# Edits to an antibody Fv against YafQ

The target is the mRNA interferase YafQ from Lactobacillales: MKIEQTPSFKRDFKKLKKKHYDMNELKKAVETLVVQDSQRLMTKYKDHALKGQWKGYRELHIEGDWLLIYKINHEAIILTLVRTGSHDELL

The starting Fv, with heavy (H:) and light (L:) chains each numbered sequentially: VH: EVQLVQSGAEVKKPGASVKVSCKASGYTFTDYLMHWVRQAPGQGLEWIGGIVIVFDITVYRRKFQGRVTMTADTSTSTVYMELSSLRSEDTAVYYCARQGNYSRFDVWGQGTLVTVSS VL: DVQVTQSPSSLSASVGDRVTITCRSSQSVSGFQPKRLFSWYLHKPGKAPQLLIYEHSRRASGVPDRFSGSGSGTDFTLTISSLQPEDFATYYCMQALFMNFTFGQGTKVEIK

Computed backbone of the complex, before any changes:
Amino acid sequence: MKIEQTPSFKRDFKKLKKKHYDMNELKKAVETLVVQDSQRLMTKYKDHALKGQWKGYRELHIEGDWLLIYKINHEAIILTLVRTGSHDELL
Amino acid sequence: EVQLVQSGAEVKKPGASVKVSCKASGYTFTDYLMHWVRQAPGQGLEWIGGIVIVFDITVYRRKFQGRVTMTADTSTSTVYMELSSLRSEDTAVYYCARQGNYSRFDVWGQGTLVTVSS
Amino acid sequence: DVQVTQSPSSLSASVGDRVTITCRSSQSVSGFQPKRLFSWYLHKPGKAPQLLIYEHSRRASGVPDRFSGSGSGTDFTLTISSLQPEDFATYYCMQALFMNFTFGQGTKVEIK
């Protein structure tokens, strides 16, 4: 699997790190995506497809109001990290 | 121009550890995953594990859990694999391999022979 | 959990022969269904493995067109339409399912 990050994700990452978010929790969520632990994605992270303008994207809940928006290209097996942050900021 | 160059052959005693290096050049190191594959004498290829370099995320085959550690040094574009508690059946040629799109191993290192003998 | 069975384990053939090697993966399906990918590698003693085919049927750069891959579902085939002297080697399929990689046992192609 190839991992890609959008410019927006890189900016979100820096912002959350400066705010002293626990970036190990983001790493654990990304690890769960990398290994495709569907049980953990469903139960712990409440992973689901987005709709409307976000059709084709998915979100998971890292903790509390903290989201990760991502996309998987199933043809090339590419994981793209799109945005991360609070629900109200991203959606 | 894309190359993976591995460290030289190692001879170890049972119970020791070995650390093999794989230096990448000719591409953006953090954009790709790196894997380790081995072949013991008379055996086929065996995947050991891989590392998502940009996030320092490692995934190991269950057989190697607890004995293998993979790390990356982005300043030198080098991946390391350390295998501990060596046994004679760990005698093998160890390859690093870059994962390209479509989960293919498109670039391979030259291999490192690790011999475990008493 | 995933098993990849490659056959035959060895074969003898002459230059110019058509050779067929098969791989079959176990069927293990969950609610989230990432695509399974197959690739084929050539391996000669003393050399690094070489990618031949990826995405079950696409030739890697520089691979001669006598090599072809095909298959669907759980059954995948590597065909060499006319063996050349340099093709005597061991061939491996590999199934990738995200970070779960499994090689077949290998097929040694020997000169008859």

Every structure and outcome here comes from prediction, with nothing measured in the lab.

## 1. L:P34V

With L:P34V in place, the Fv is predicted to bind about as well as before. In CDR-L1, L:Pro34 only grazes the target's His74, so there may be little to lose. The mutant cannot be placed reliably, which leaves the valine's contacts unknown. The starting design remains the current lead.

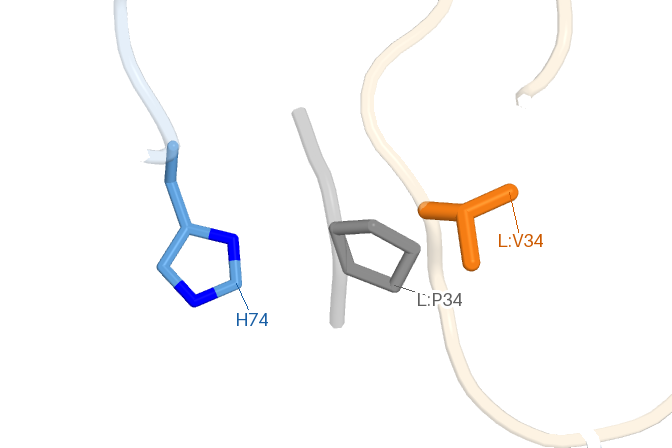
L:P34V beside target His74, with the old side chain in gray, the new one in orange and the target in blue. Throughout, dashed lines are the polar contacts of just the one model drawn; a bond that most other predictions lack is treated as absent in the text.

## 2. L:G31Y

Under L:G31Y, predicted binding is better. The CDR-L1 glycine makes no lasting contact, whereas L:Tyr31 rests against target Ser38. The ring probably reaches surface that glycine cannot cover, and it may also restrain the loop. This mutant becomes the current lead.

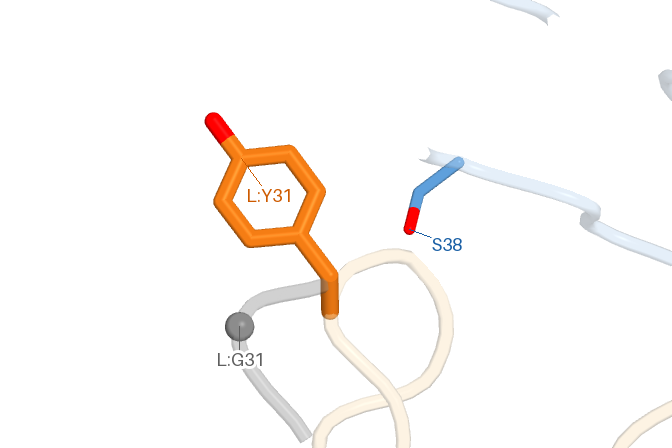
L:G31Y near target Ser38, with the previous binder superimposed on the new pose.

## 3. L:L97N

The sequence containing L:L97N is modelled to bind more tightly. L:Leu97 in CDR-L3 has no consistent partner, and the asparagine only brushes target Gln36 and Ile77. Elsewhere, L:Tyr31 now meets target Asp47, and L:Lys35 regains its packing against target Glu75. The small polar side chain may therefore help indirectly, by letting CDR-L1 settle. The edit is carried forward.

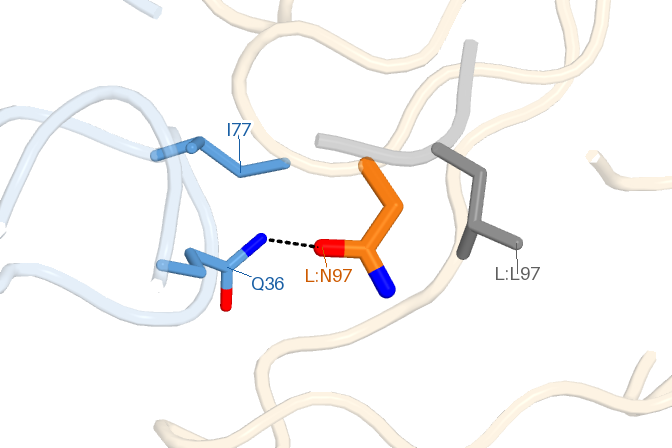
L:L97N with target Gln36 and Ile77.

## 4. L:L37F

With L:L37F in place, the binder is expected to underperform the current lead. L:Leu37 in CDR-L1 sits against target Ile77. Phenylalanine keeps that contact and adds the adjacent Ala76, but L:Lys35 stops packing against target Glu75. The larger, rigid ring may crowd this target loop. Leucine stays.

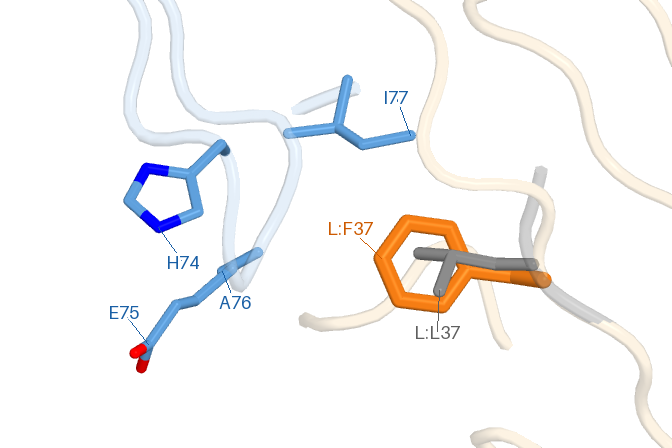
L:L37F against target His74, Glu75, Ala76 and Ile77.

## 5. L:F98I and L:N100D

The binder is changed by L:F98I and L:N100D, both in CDR-L3, and what follows is a large drop in predicted binding. L:Phe98 lies among target Met1, Gln36, Ile72 and Ile77, while L:Asn100 has no regular contact. The mutant has no dependable pose. Taking the ring out of a mostly hydrophobic patch is a plausible cause, but its effect cannot be separated from that of the new charge. Neither edit is kept.

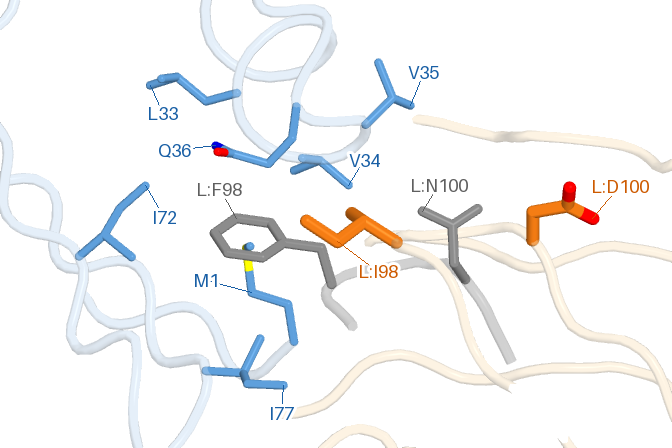
L:F98I and L:N100D with target residues including Met1, Gln36, Ile72 and Ile77.

## 6. H:Q99E

By the model's reckoning, the H:Q99E mutant is a stronger binder than the current lead. At this CDR-H3 position, both side chains lie against target Met1 and hydrogen-bond to its backbone. Farther off, H:Val59 recovers its contact with target Val35. The local contacts do not explain the gain, though a carboxylate may suit the positive charge around the target's amino terminus and Lys2. This is now the current lead.

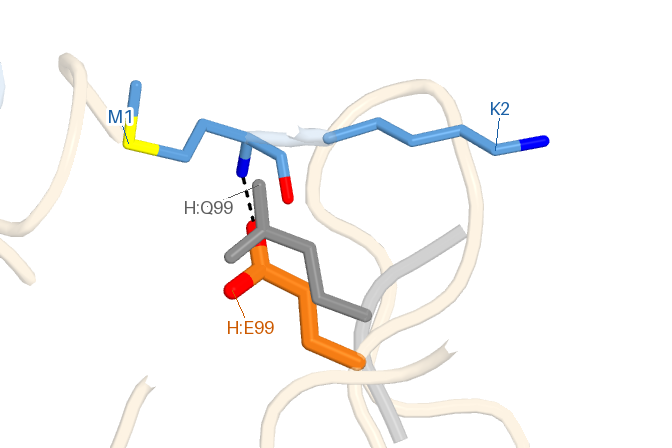
H:Q99E beside target Met1 and Lys2.

## 7. L:K35L

With L:K35L in place, the Fv is predicted to bind less well. In the current lead, L:Lys35 joins CDR-L1 to target His74 through a hydrogen bond between backbones, while leucine makes no stable contact. New hydrogen bonds from L:Met99 and L:Asn100 to the backbone of target Val34 and Val35 do not compensate. Lysine probably suits the acidic neighborhood of target Glu75, its salt-bridge partner in the starting design, and it is retained.

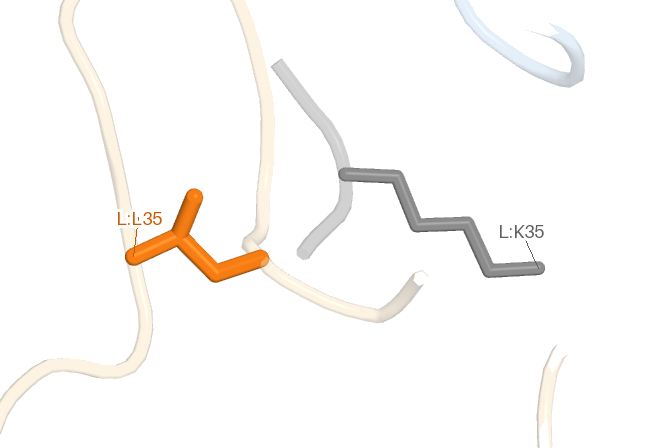
L:K35L with the previous binder superimposed on the new pose and no target residue near enough to draw.

## 8. H:Y102W and L:K35L

Under H:Y102W together with L:K35L, computed binding is worse. H:Tyr102 in CDR-H3 covers target Ala76, and the broader tryptophan extends to Glu75 as well. L:Leu35 again loses the backbone bond to target His74, although L:Gln33 now packs and hydrogen-bonds there. Since L:K35L is unfavorable alone, we can say only that tryptophan fails to rescue it. Both edits are dropped.

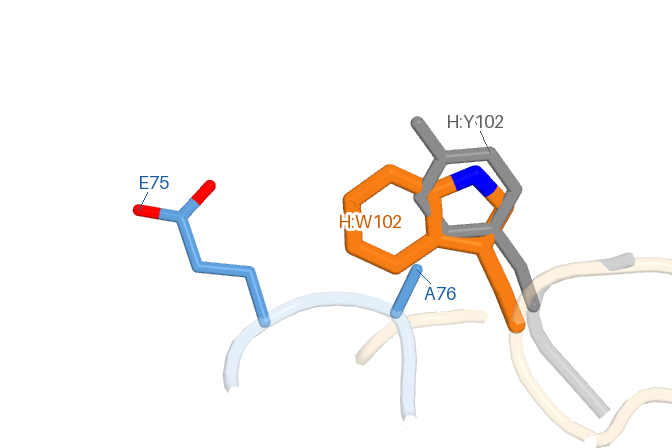
H:Y102W with target Glu75 and Ala76.

## 9. H:V52Y

The sequence containing H:V52Y is modelled to bind far more loosely. Valine and tyrosine both contact target Ile3 from CDR-H2, but the mutant loses the packing of H:Val59 on target Val35. That seems a small change for so large a penalty. Possibly the site is too snug for a phenol ring, which would push its neighbors away. The current lead stands.

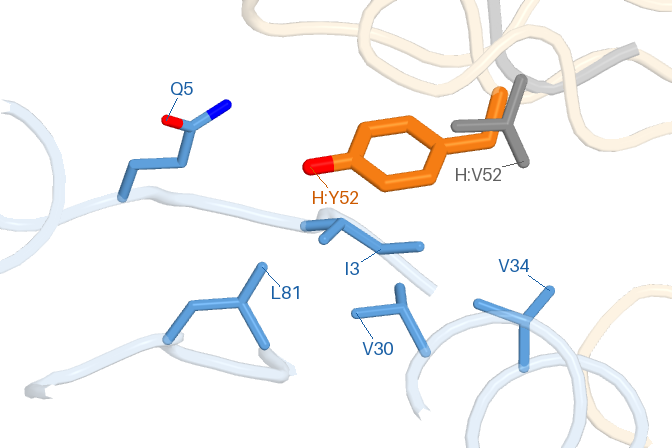
H:V52Y among target Ile3, Gln5, Val30, Val34 and Leu81.

## 10. L:P34M

With L:P34M in place, the binder roughly matches the current lead in predicted strength. By now L:Pro34 rests on target His74 and Ile77, and methionine adds Ile72. L:Tyr31 and L:Asn97 also gain hydrogen bonds to target Gln36. These additions bring no clear benefit, perhaps because a flexible side chain costs more to order than proline. The edit is not kept.

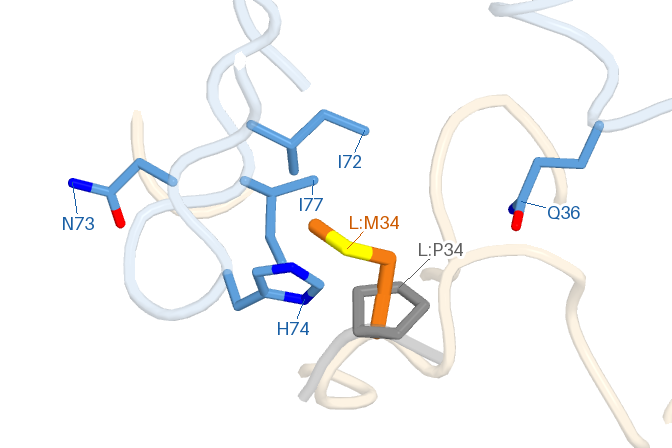
L:P34M near target Gln36, Ile72, His74 and Ile77.

## 11. L:L37R

The edit is L:L37R, and the predicted result is impaired binding. Arginine preserves leucine's contact with target Ile77, lies along Glu75, and hydrogen-bonds to the backbone of His74 and Glu75. However, L:Tyr31 comes away from target Ser38, Leu41 and Met42. As with phenylalanine, a larger residue here seems to gain local contacts at the expense of others in CDR-L1. Leucine stays.

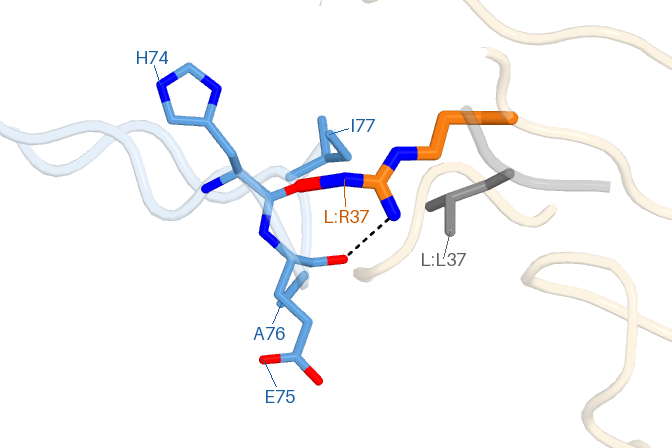
L:L37R alongside target His74 through Ile77.

## 12. L:M99E

By the model's reckoning, the L:M99E mutant is a much weaker binder than the current lead. L:Met99 in CDR-L3 nestles against target Met1 and Val34, both hydrophobic. The mutant's pose is too uncertain to interpret, but burying a carboxylate there would probably strip it of water with little in return. Methionine is retained.

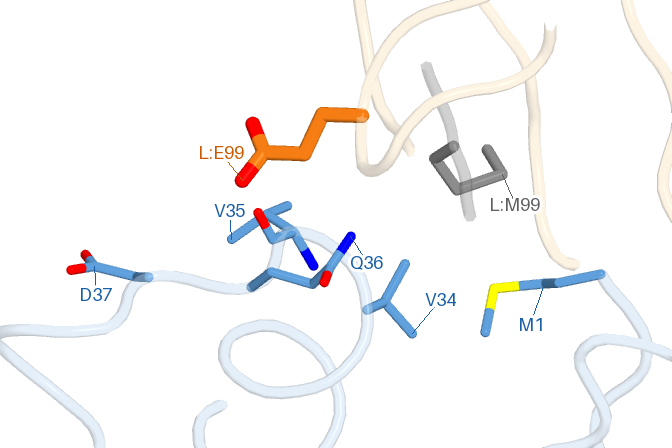
L:M99E overlaid on the earlier design's pose, near target Met1 and Val34 through Asp37.

## 13. H:S103E

With H:S103E in place, the Fv is expected to bind about the same. H:Ser103 in CDR-H3 hydrogen-bonds to the backbone of target Met1, whereas glutamate leans on target Ile77. L:Tyr31 loses touch with target Met42, and L:Phe32 with target Leu33 and His74. The contacts do not show why these losses are tolerated. The current lead is unchanged.

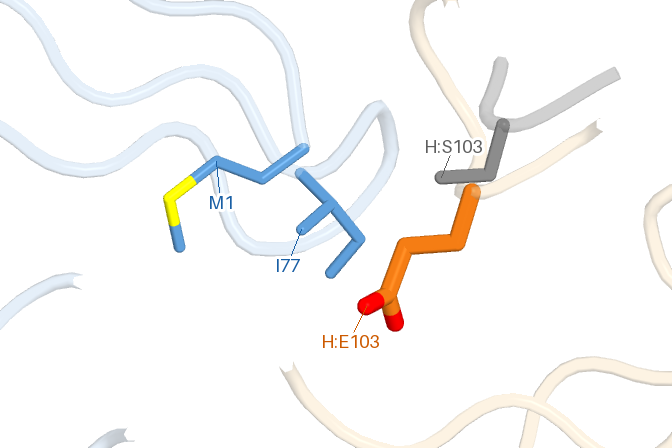
H:S103E with target Met1 and Ile77.

## 14. H:F55T and L:L37Y

Under H:F55T and L:L37Y, predicted binding is far worse. H:Phe55 in CDR-H2 spans target Ile3, Gln5, Val30 and Leu81, while L:Leu37 contacts target Ile77. No trustworthy pose emerges for the mutant. Threonine is probably too small and polar to replace the ring, and tyrosine adds bulk where larger residues have already fared poorly. Either edit or both could be responsible, and neither is kept.

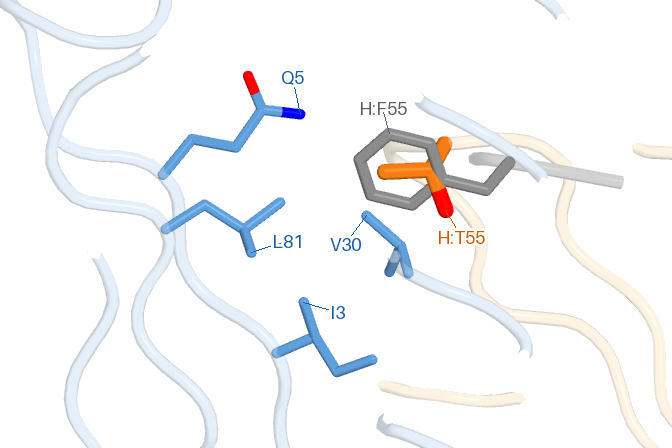
H:F55T among target Ile3, Gln5, Val30 and Leu81.

## 15. H:N101D and L:P34V

The sequence containing H:N101D and L:P34V is computed to bind more tightly. H:Asn101 in CDR-H3 has no persistent contact, but aspartate forms a salt bridge with target Lys2. L:Val34 keeps proline's packing on target His74 and Ile77, and L:Tyr31 and L:Asn97 gain hydrogen bonds to target Gln36. The salt bridge is an appealing explanation, since L:P34V made little difference in mutant 1. That was a different background, however, so the credit stays with the pair. Both edits enter the current lead.

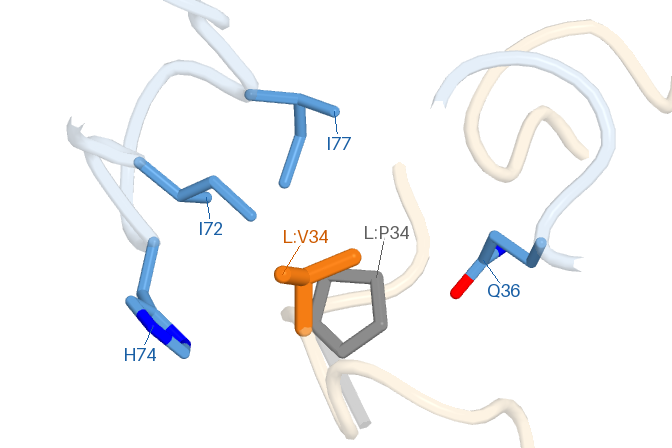
L:P34V with target Gln36, Ile72, His74 and Ile77.

## 16. H:I57Q

With H:I57Q in place, the binder is predicted to fall far short of the current lead. H:Ile57 in CDR-H2 lies along a target helix, against Lys27, Val30 and Glu31. The mutant cannot be positioned with confidence. Isoleucine probably fits the valine and the aliphatic stems of the charged residues better than a polar amide does. The edit is discarded.

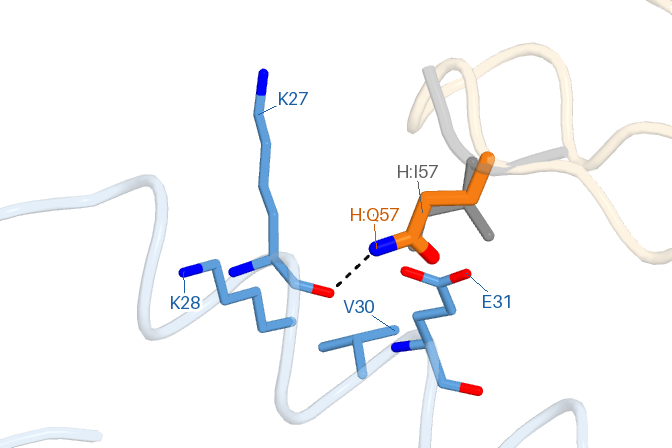
H:I57Q beside target Lys27, Lys28, Val30 and Glu31.

## The final design

The best design overall is mutant 15, which carries H:Q99E, H:N101D, L:G31Y, L:P34V and L:L97N. Its interface is modelled with confidence, and it is predicted to bind far better than the starting Fv.

Its sequence is: VH: EVQLVQSGAEVKKPGASVKVSCKASGYTFTDYLMHWVRQAPGQGLEWIGGIVIVFDITVYRRKFQGRVTMTADTSTSTVYMELSSLRSEDTAVYYCAREGDYSRFDVWGQGTLVTVSS VL: DVQVTQSPSSLSASVGDRVTITCRSSQSVSYFQVKRLFSWYLHKPGKAPQLLIYEHSRRASGVPDRFSGSGSGTDFTLTISSLQPEDFATYYCMQANFMNFTFGQGTKVEIK

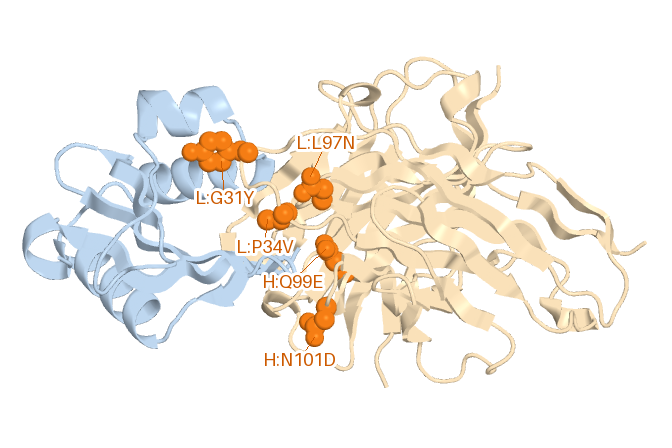
The final complex, with the target in pale blue, the binder in pale orange and side chains that differ from the start as orange spheres.

## What YafQ wants from a binder

The predictions favor well-fitted hydrophobic side chains on two patches. In CDR-H2, compact H:Val52, aromatic H:Phe55 and aliphatic H:Ile57 cover the target surface around Ile3, Val30 and Leu81. In CDR-L3, L:Phe98 and L:Met99 together cover target Met1, Val34, Ile72 and Ile77. The case for the two phenylalanines rests on their contacts and on paired edits only.

In CDR-L1, the models prefer L:Tyr31 reaching toward target Ser38, Leu41 and Met42, a positive L:Lys35 near target Glu75, and a modestly sized L:Leu37 on target Ile77. L:Phe32 also packs broadly, though it is untested. Nearby, a small polar L:Asn97 suits target Gln36. In CDR-H3, acidic residues are favored facing target Met1 and Lys2, with firmer evidence for H:Glu99 than for H:Asp101. Positions L:34 and H:103 tolerate the replacements tried.

The predictions argue against extra bulk at H:52 or L:37, polar or charged replacements at H:57 or L:99, and leucine in place of L:Lys35. A new contact is best judged alongside what happens to its neighbors, since a local gain can come with a loss elsewhere in the same loop.